Scientist: The target is an adhesin from Pasteurellaceae: MRKLLGITVLTLCTTSAFATDKNVVFSCTSTEGKPLTVKRVGNDYEYSYDKTIFKNPIKKAVTNDGSIIARGSGFTTYALELKNDGLKYVVGFVQPNGNSKEFIEPGATISRDNDQPSIGSVDCDPYKKIYYKFDVHLMNTL

The starting design is a 91-residue minibinder: MTLKEKIINYLVKMYPPQFSKLAERIKNALGLSEDEAIERAKDYILNFAETGNAEPLEGFDKMSEEDKREIKRSLIRFAFYYTIAANRLQQ

In silico complex, binder last:
């Protein structure tokens, strides 16, 4: 008489929150366990983290002085600046050239205008998946 | 004041906790005074942002491997900030 199947608690961690949506420009899970995303919504980028959700027109956002691709010696910097309610949200990271799986400082940096210190950050969890597909053809390359 | 000096001054103003952490680590690693460490941190940021290489930085090659790793991570963070600041201040 065979005893009960071991209950395989297959917790299918189908966190369908990470779908391969072609409109996702940046996505991570923060160190607080919350999703940070930037998505294309029509002609806008939509920033979303926790209770903060806002849109910027793509054509304007890619021209912000904090929206850049910078290829340095050994590293590439990706930064997308979005604006909301007098604040700047710079979403991005630094990545070693030739290693698309390493992210340095991934997340969002939040600041006021240029003459004041940054007021906070959203840091991506480096042990969770980080997805990016910036519109590099629209951005300033340095 | 040169553009490079303007960028460095901007970074110290905009990212005080991050700058203070870098300066303190350099201070402890090299046994510098606080003021010496602050100036060394500014020099490290500038030279690393321009070259991408930490090995020629004064005193870096003599640090422990842990200090080298942590300081390099901080310098990469500041290279990110330097790049954005340079773009803003050249307008």
């Amino acid at each position: 008489m065979r005893k009960l199947l071991g209950i395989t608690v297959l917790t299918l961690c189908t966190t369908s929150a990470f779908a391969t949506d072609k409109n996702v420009v940046f996505s991570c899970t923060s160190t607080e366990g919350k999703p940070l995303t930037v998505k294309r919504v029509g002609n806008d980028y939509e920033y979303s983290y926790d209770k903060t959700i806002f849109k910027n027109p793509i054509k304007k956002a890619v021209t912000n002085d904090g929206s850049i691709i910078a290829r340095g010696s050994g590293f590439t910097t990706y930064a997308l600046e979005l604006k909301n309610d007098g604040l700047k949200y710079v979403v991005g990271f630094v990545q070693p050239n030739g290693n698309s799986k390493e992210f340095i400082e991934p997340g969002a940096t939040i600041s006021r205008d240029n003459d004041q210190p940054s007021i906070g950050s959203v840091d991506c969890d480096p042990y969770k998946k980080i997805y990016y597909k910036f519109d590099v053809h629209l951005m300033n390359t340095l | 004041m040169t553009l490079k000096e303007k960028i460095i001054n901007y970074l110290v103003k905009m990212y005080p906790p991050q700058f203070s952490k870098l300066a303190e680590r350099i201070k402890n690693a090299l046994g510098l005074s606080e003021d010496e460490a602050i100036e060394r941190a500014k020099d490290y940021i500038l030279n690393f942002a321009e070259t991408g290489n930490a090995e020629p930085l004064e005193g870096f090659d003599k640090m422990s491997e842990e200090d080298k790793r942590e300081i390099k991570r901080s310098l990469i963070r500041f290279a990110f900030y330097y790049t954005i600041a340079a773009n803003r201040l050249q307008q």

Where do they meet?

Colleague: The binder's fourth helix lies across the target's strands, with I76 against target F75, V94 and I104, and F80 against target T77, A79, F93 and V94. Binder R77 forms a salt bridge with target E105, and binder R88 with target D65 and E81. From the first helix, M14 meets the target's Q116 to S118 loop. These structures and all effects on binding are computed estimates, presumably reasonable but unmeasured.

Scientist: How does I76Y+N87V compare with the starting design in affinity?

Colleague: It is predicted to bind far better, and becomes the incumbent. Y76 covers the same target F75, V94 and I104, where a broad ring may fit better. V87 trades a hydrogen bond to the target's D65 backbone for packing against that residue. Neither swap can take the credit alone.

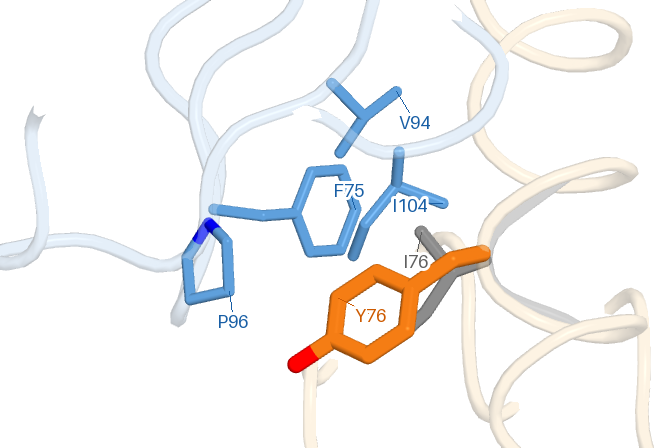
I76Y beside target F75, V94 and I104, with the old side chain gray, the new one orange and target residues blue. In every panel, a dashed line is a polar contact in that particular model; the text follows the consensus of the predictions, so the two can differ.

Scientist: With M14Q+R88K, would the binder hold on more firmly?

Colleague: No, far less firmly, by prediction. Q14 hydrogen-bonds to the target's Q116 backbone but loses methionine's packing against D115 and Q116. The new lysine loses the salt bridge to target E81 while staying near the target's own K88, probably leaving repulsion uncompensated.

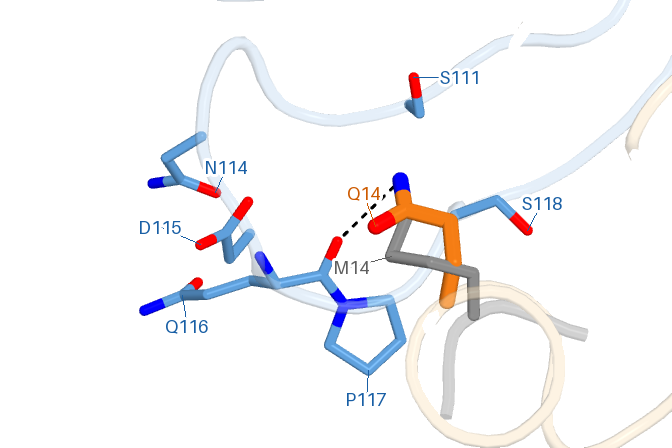
M14Q beside target D115, Q116, P117 and S118.

Scientist: Does M14Q+A49S+E50L+R88K hurt or help?

Colleague: It hurts predicted binding greatly. The same loop packing and the bridge to target E81 disappear. In the binder's third helix, S49 only grazes target F75, as alanine does, and L50 adds a backbone hydrogen bond to target S73, apparently too little to compensate.

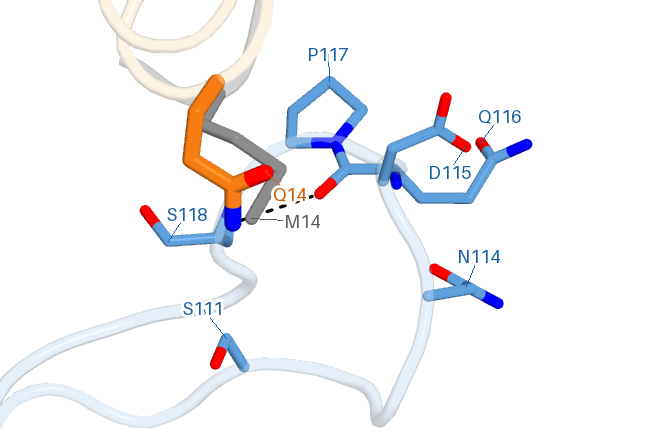
M14Q with target S111 and N114 through S118.

Scientist: How does Y15Q+R77L compare with the incumbent?

Colleague: Its predicted affinity falls short. In a binder loop, Q15 replaces packing against target S118 with a hydrogen bond. L77 still touches target E105 but cannot pair with its charge, a plausible cost.

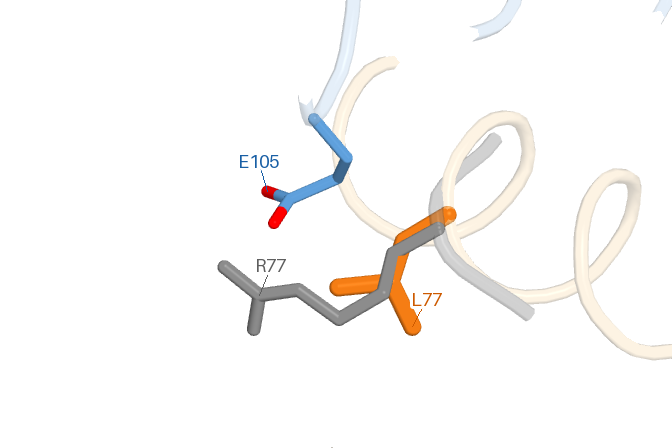
R77L beside target E105.

Scientist: Would F80R+T83S give a firmer hold?

Colleague: Yes, a firmer one is predicted, making this the incumbent. R80 keeps target T77, G92 and F93, gives up A79, V90 and V94, and hydrogen-bonds to the E105 backbone. Arginine may suit this spot by combining a long stem for packing with a polar tip. The smaller S83 only brushes target I68 and T77, which threonine rests against. The swaps' contributions aren't separable.

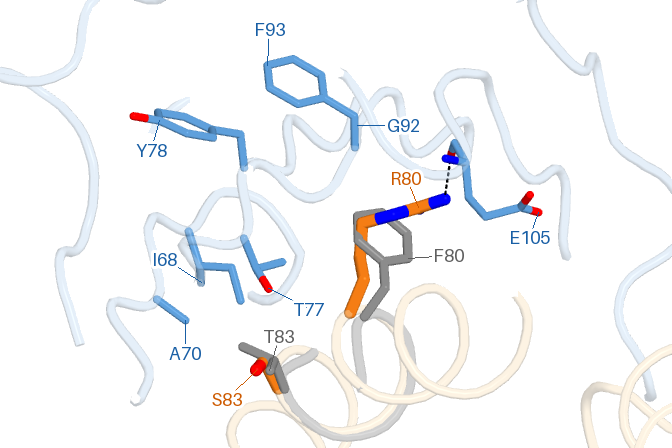
F80R+T83S among target I68, T77, G92, F93 and E105.

Scientist: Say whether M14Q+N47E+Y82F+R88K hurts or helps.

Colleague: It hurts, in the prediction. Binder positions 47 and 82 have no lasting target contact before or after. The likelier costs are Q14 shedding methionine's loop packing and lysine losing arginine's bridge to target E81.

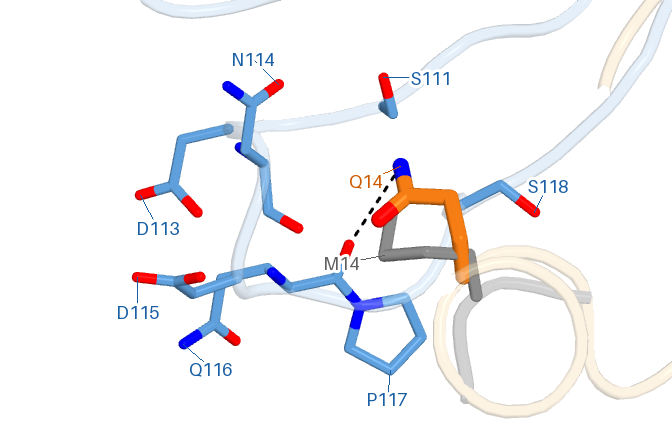
M14Q near target D113 through S118.

Scientist: Where does E50L+R80F+V87N+Q90S stand against the incumbent?

Colleague: Below it in computed affinity. F80 regains target A79, V90 and V94 but forfeits the bond to the E105 backbone, so wider packing need not be better. N87 bonds to the target's D65 backbone again, L50's backbone bonds to target S73, and position 90 stays off the interface.

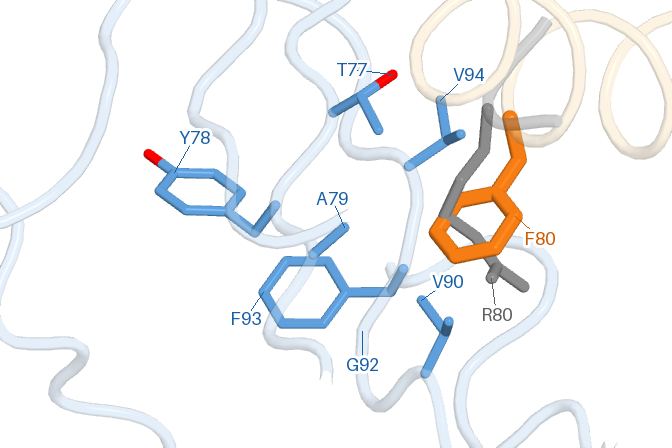
R80F over target T77, A79, V90 and G92 through V94.

Scientist: Would the binder grip more tightly with R73G+R77A?

Colleague: No, it is expected to grip far less tightly. In the incumbent, both arginines pair with target E105, and R77 also with target D123. The variant has no reliable placement, so its contacts are unknown, but removing positive charge beside these acids probably matters. Glycine may also weaken the helix.

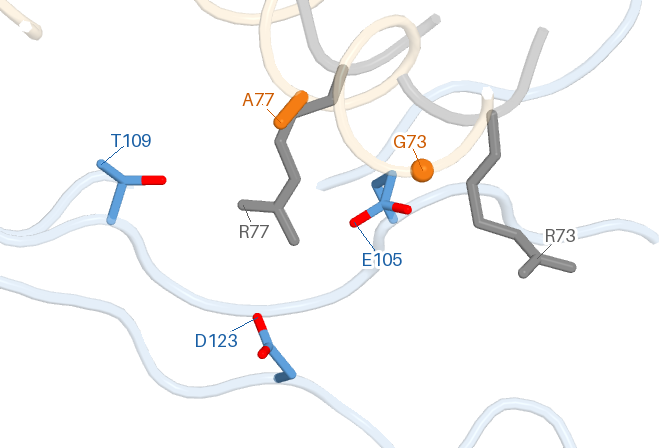
R73G+R77A beside target E105, T109 and D123.

Scientist: Is R73W+Y76G a help or a hindrance?

Colleague: A major hindrance to modelled binding. W73 spreads over target I104, E105, P106 and P126, replacing the E105 salt bridge with a hydrogen bond. G76 has no side chain to cover target F75, V94 and I104, a loss the tryptophan seemingly cannot offset.

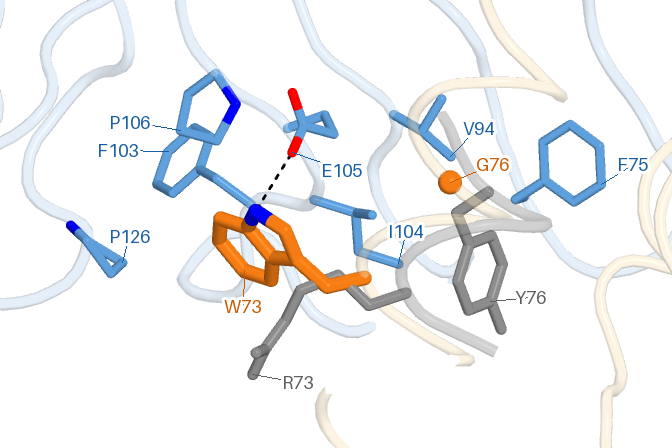
R73W+Y76G among target F75, V94, I104, E105, P106 and P126.

Scientist: How does Y44W+L46V+A86K+R88Y measure up?

Colleague: It outperforms the incumbent in predicted affinity and replaces it. Binder Y88 lies against target D65 and G66 and hydrogen-bonds to E81, keeping arginine's partner without putting a positive charge beside target K88. That may explain the gain, though the other swaps, which make no stable target contact, could contribute indirectly.

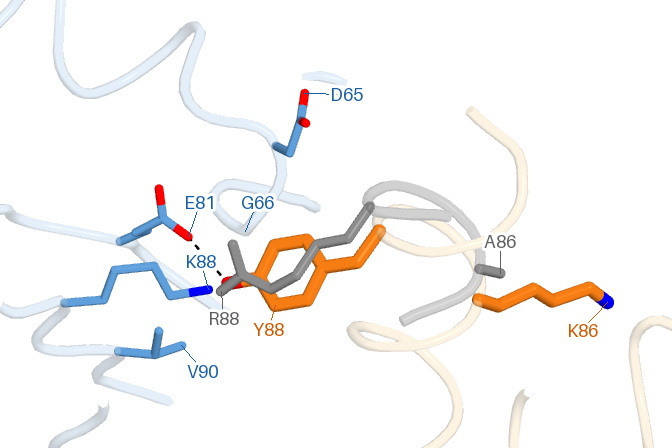
A86K+R88Y near target D65, G66, E81 and K88.

Scientist: Would Y76N+V87N strengthen the hold?

Colleague: No, the predicted hold is much weaker, with no trustworthy binding arrangement. In the incumbent, Y76 covers target F75, V94 and I104, while V87 meets target D65 and I68. Small, polar asparagine is probably a poor substitute, especially for the ring.

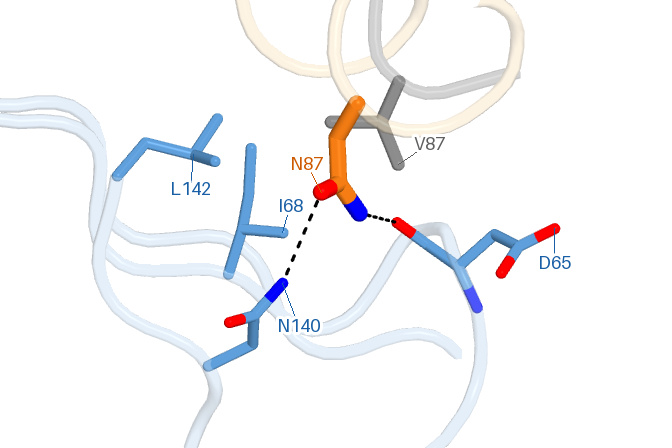
V87N beside target D65, I68 and L142.

Scientist: Does K72R+Y76A help or hurt?

Colleague: It hurts badly, as modelled. Binder position 72 engages the target with neither side chain, whereas A76 keeps target I104 but loses F75 and V94. That points to a need for bulk over this hydrophobic patch.

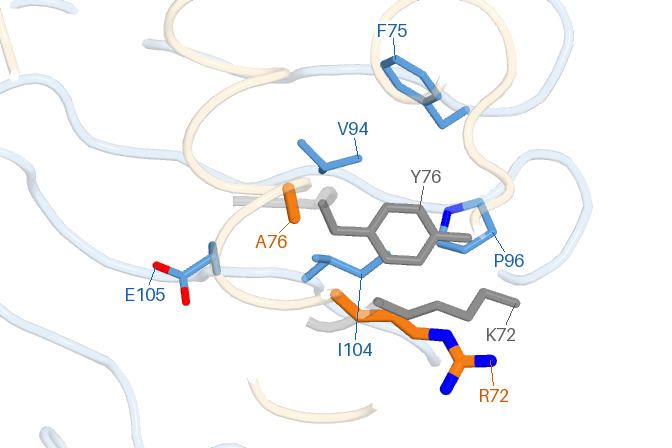
K72R+Y76A near target F75, V94 and I104.

Scientist: How does the M14E+R77F variant compare?

Colleague: It falls far short in predicted affinity, and its position on the target is uncertain. E14 would bring negative charge to where methionine touches target D115, and F77 cannot reproduce arginine's bridges to target E105 and D123. Either could be responsible.

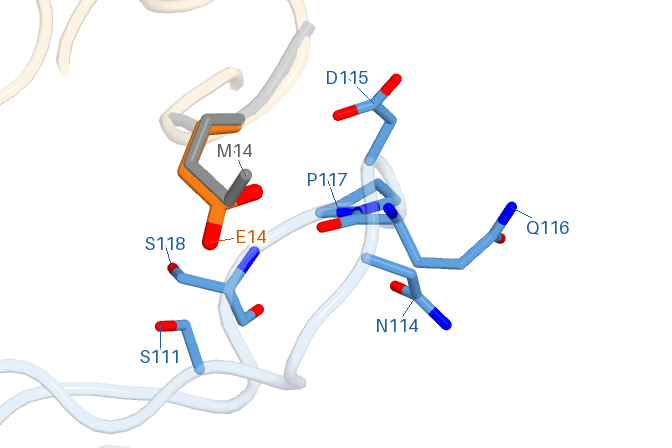
M14E beside target D115 through S118, with the variant laid onto the incumbent's pose.

Scientist: With M14F+R73K+Y76I+Y88I, would binding be firmer?

Colleague: No, far weaker by prediction, and no dependable arrangement emerges to show why. K73 preserves the charge facing target E105, but F14 puts a rigid ring in place of flexible methionine. The isoleucines remove the tyrosine rings, along with the hydrogen bond to target E81.

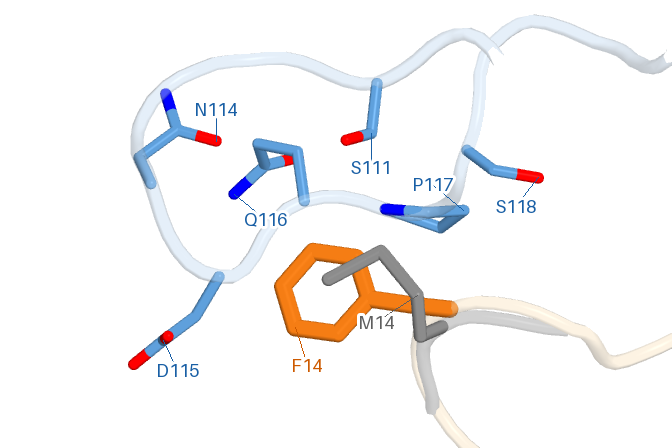
M14F near target D115 through S118, with the variant superimposed on the incumbent's pose.

Scientist: Tell me whether K13E+T51G+R80F+S83K hurts or helps.

Colleague: It sharply hurts expected binding. E13 scarcely reaches target D115, which lysine leans on, perhaps because the acids repel. F80 loses the bond to the target's E105 backbone, and K83 touches target A70 and T77 without serine's hydrogen bond to T77. G51's new backbone bond to target S73 apparently cannot compensate.

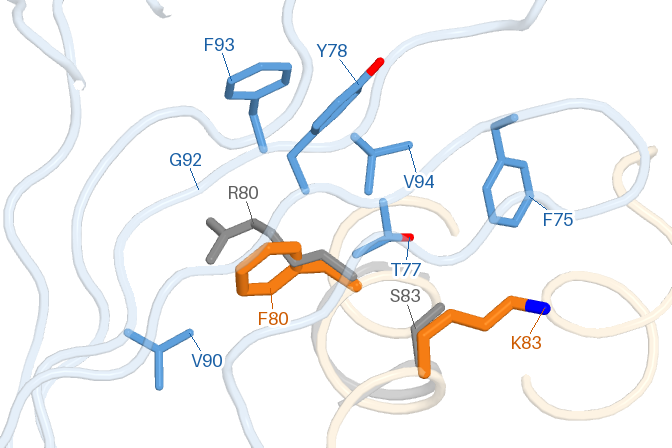
R80F+S83K over target F75, T77, V90 and G92 through V94.

Scientist: How does M14Q+Y88K fare against the incumbent?

Colleague: It trails in predicted affinity. Q14 again exchanges loop packing for a bond to the target's Q116 backbone. The new lysine loses tyrosine's contacts with target D65, G66 and E81 and sits near target K88. Both changes look unfavorable, but they aren't isolated.

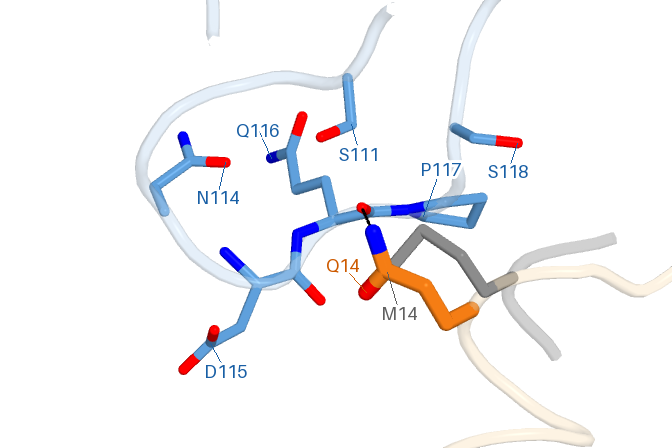
M14Q alongside target N114 through S118.

Scientist: Would E50L+P56A+R80F+Y88R hold the target more firmly?

Colleague: No, less firmly, as computed. Binder positions 50 and 56 contribute little contact either way. F80 again lacks the bond to the target's E105 backbone, while R88 recovers the bridge to target E81, probably at the price of repelling target K88.

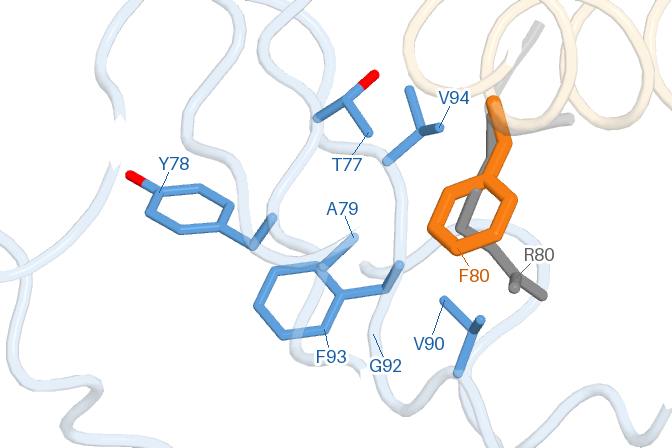
R80F against target T77, A79, V90 and G92 through V94.

Scientist: Which design comes out best overall?

Colleague: The one carrying Y44W+L46V+I76Y+F80R+T83S+A86K+N87V+R88Y, predicted to bind far better than the start: MTLKEKIINYLVKMYPPQFSKLAERIKNALGLSEDEAIERAKDWIVNFAETGNAEPLEGFDKMSEEDKREIKRSLYRFARYYSIAKVYLQQ

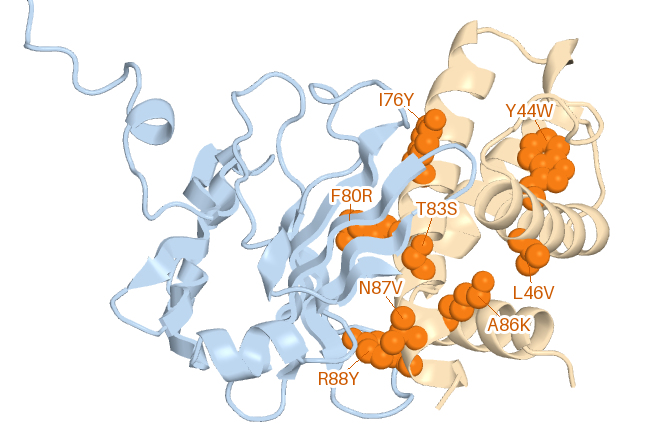
The final complex, with the target pale blue, the binder pale orange and side chains that differ from the start as orange spheres.

Scientist: So what does this target want from a binder?

Colleague: The predictions favor a fourth helix that matches each patch it crosses. Aromatic Y76 covers target F75, V94 and I104. Positive R73 and R77 face target E105, with R77 also reaching target D123, while R80 lies along the strands and bonds to the E105 backbone. Small, polar S83 bonds to target T77, compact I84 and V87 meet target A79 and I68 respectively, and neutral Y88 bonds to target E81. In the first helix, flexible, nonpolar M14 fits along the target's D115 to S118 loop.

Because the swaps come in groups, these individual preferences are inferences. Still, the predictions argue against shrinking binder position 76, stripping the charges at 73 and 77, replacing M14 with glutamine, glutamate or phenylalanine, returning to phenylalanine at 80, or placing lysine beside the target's K88.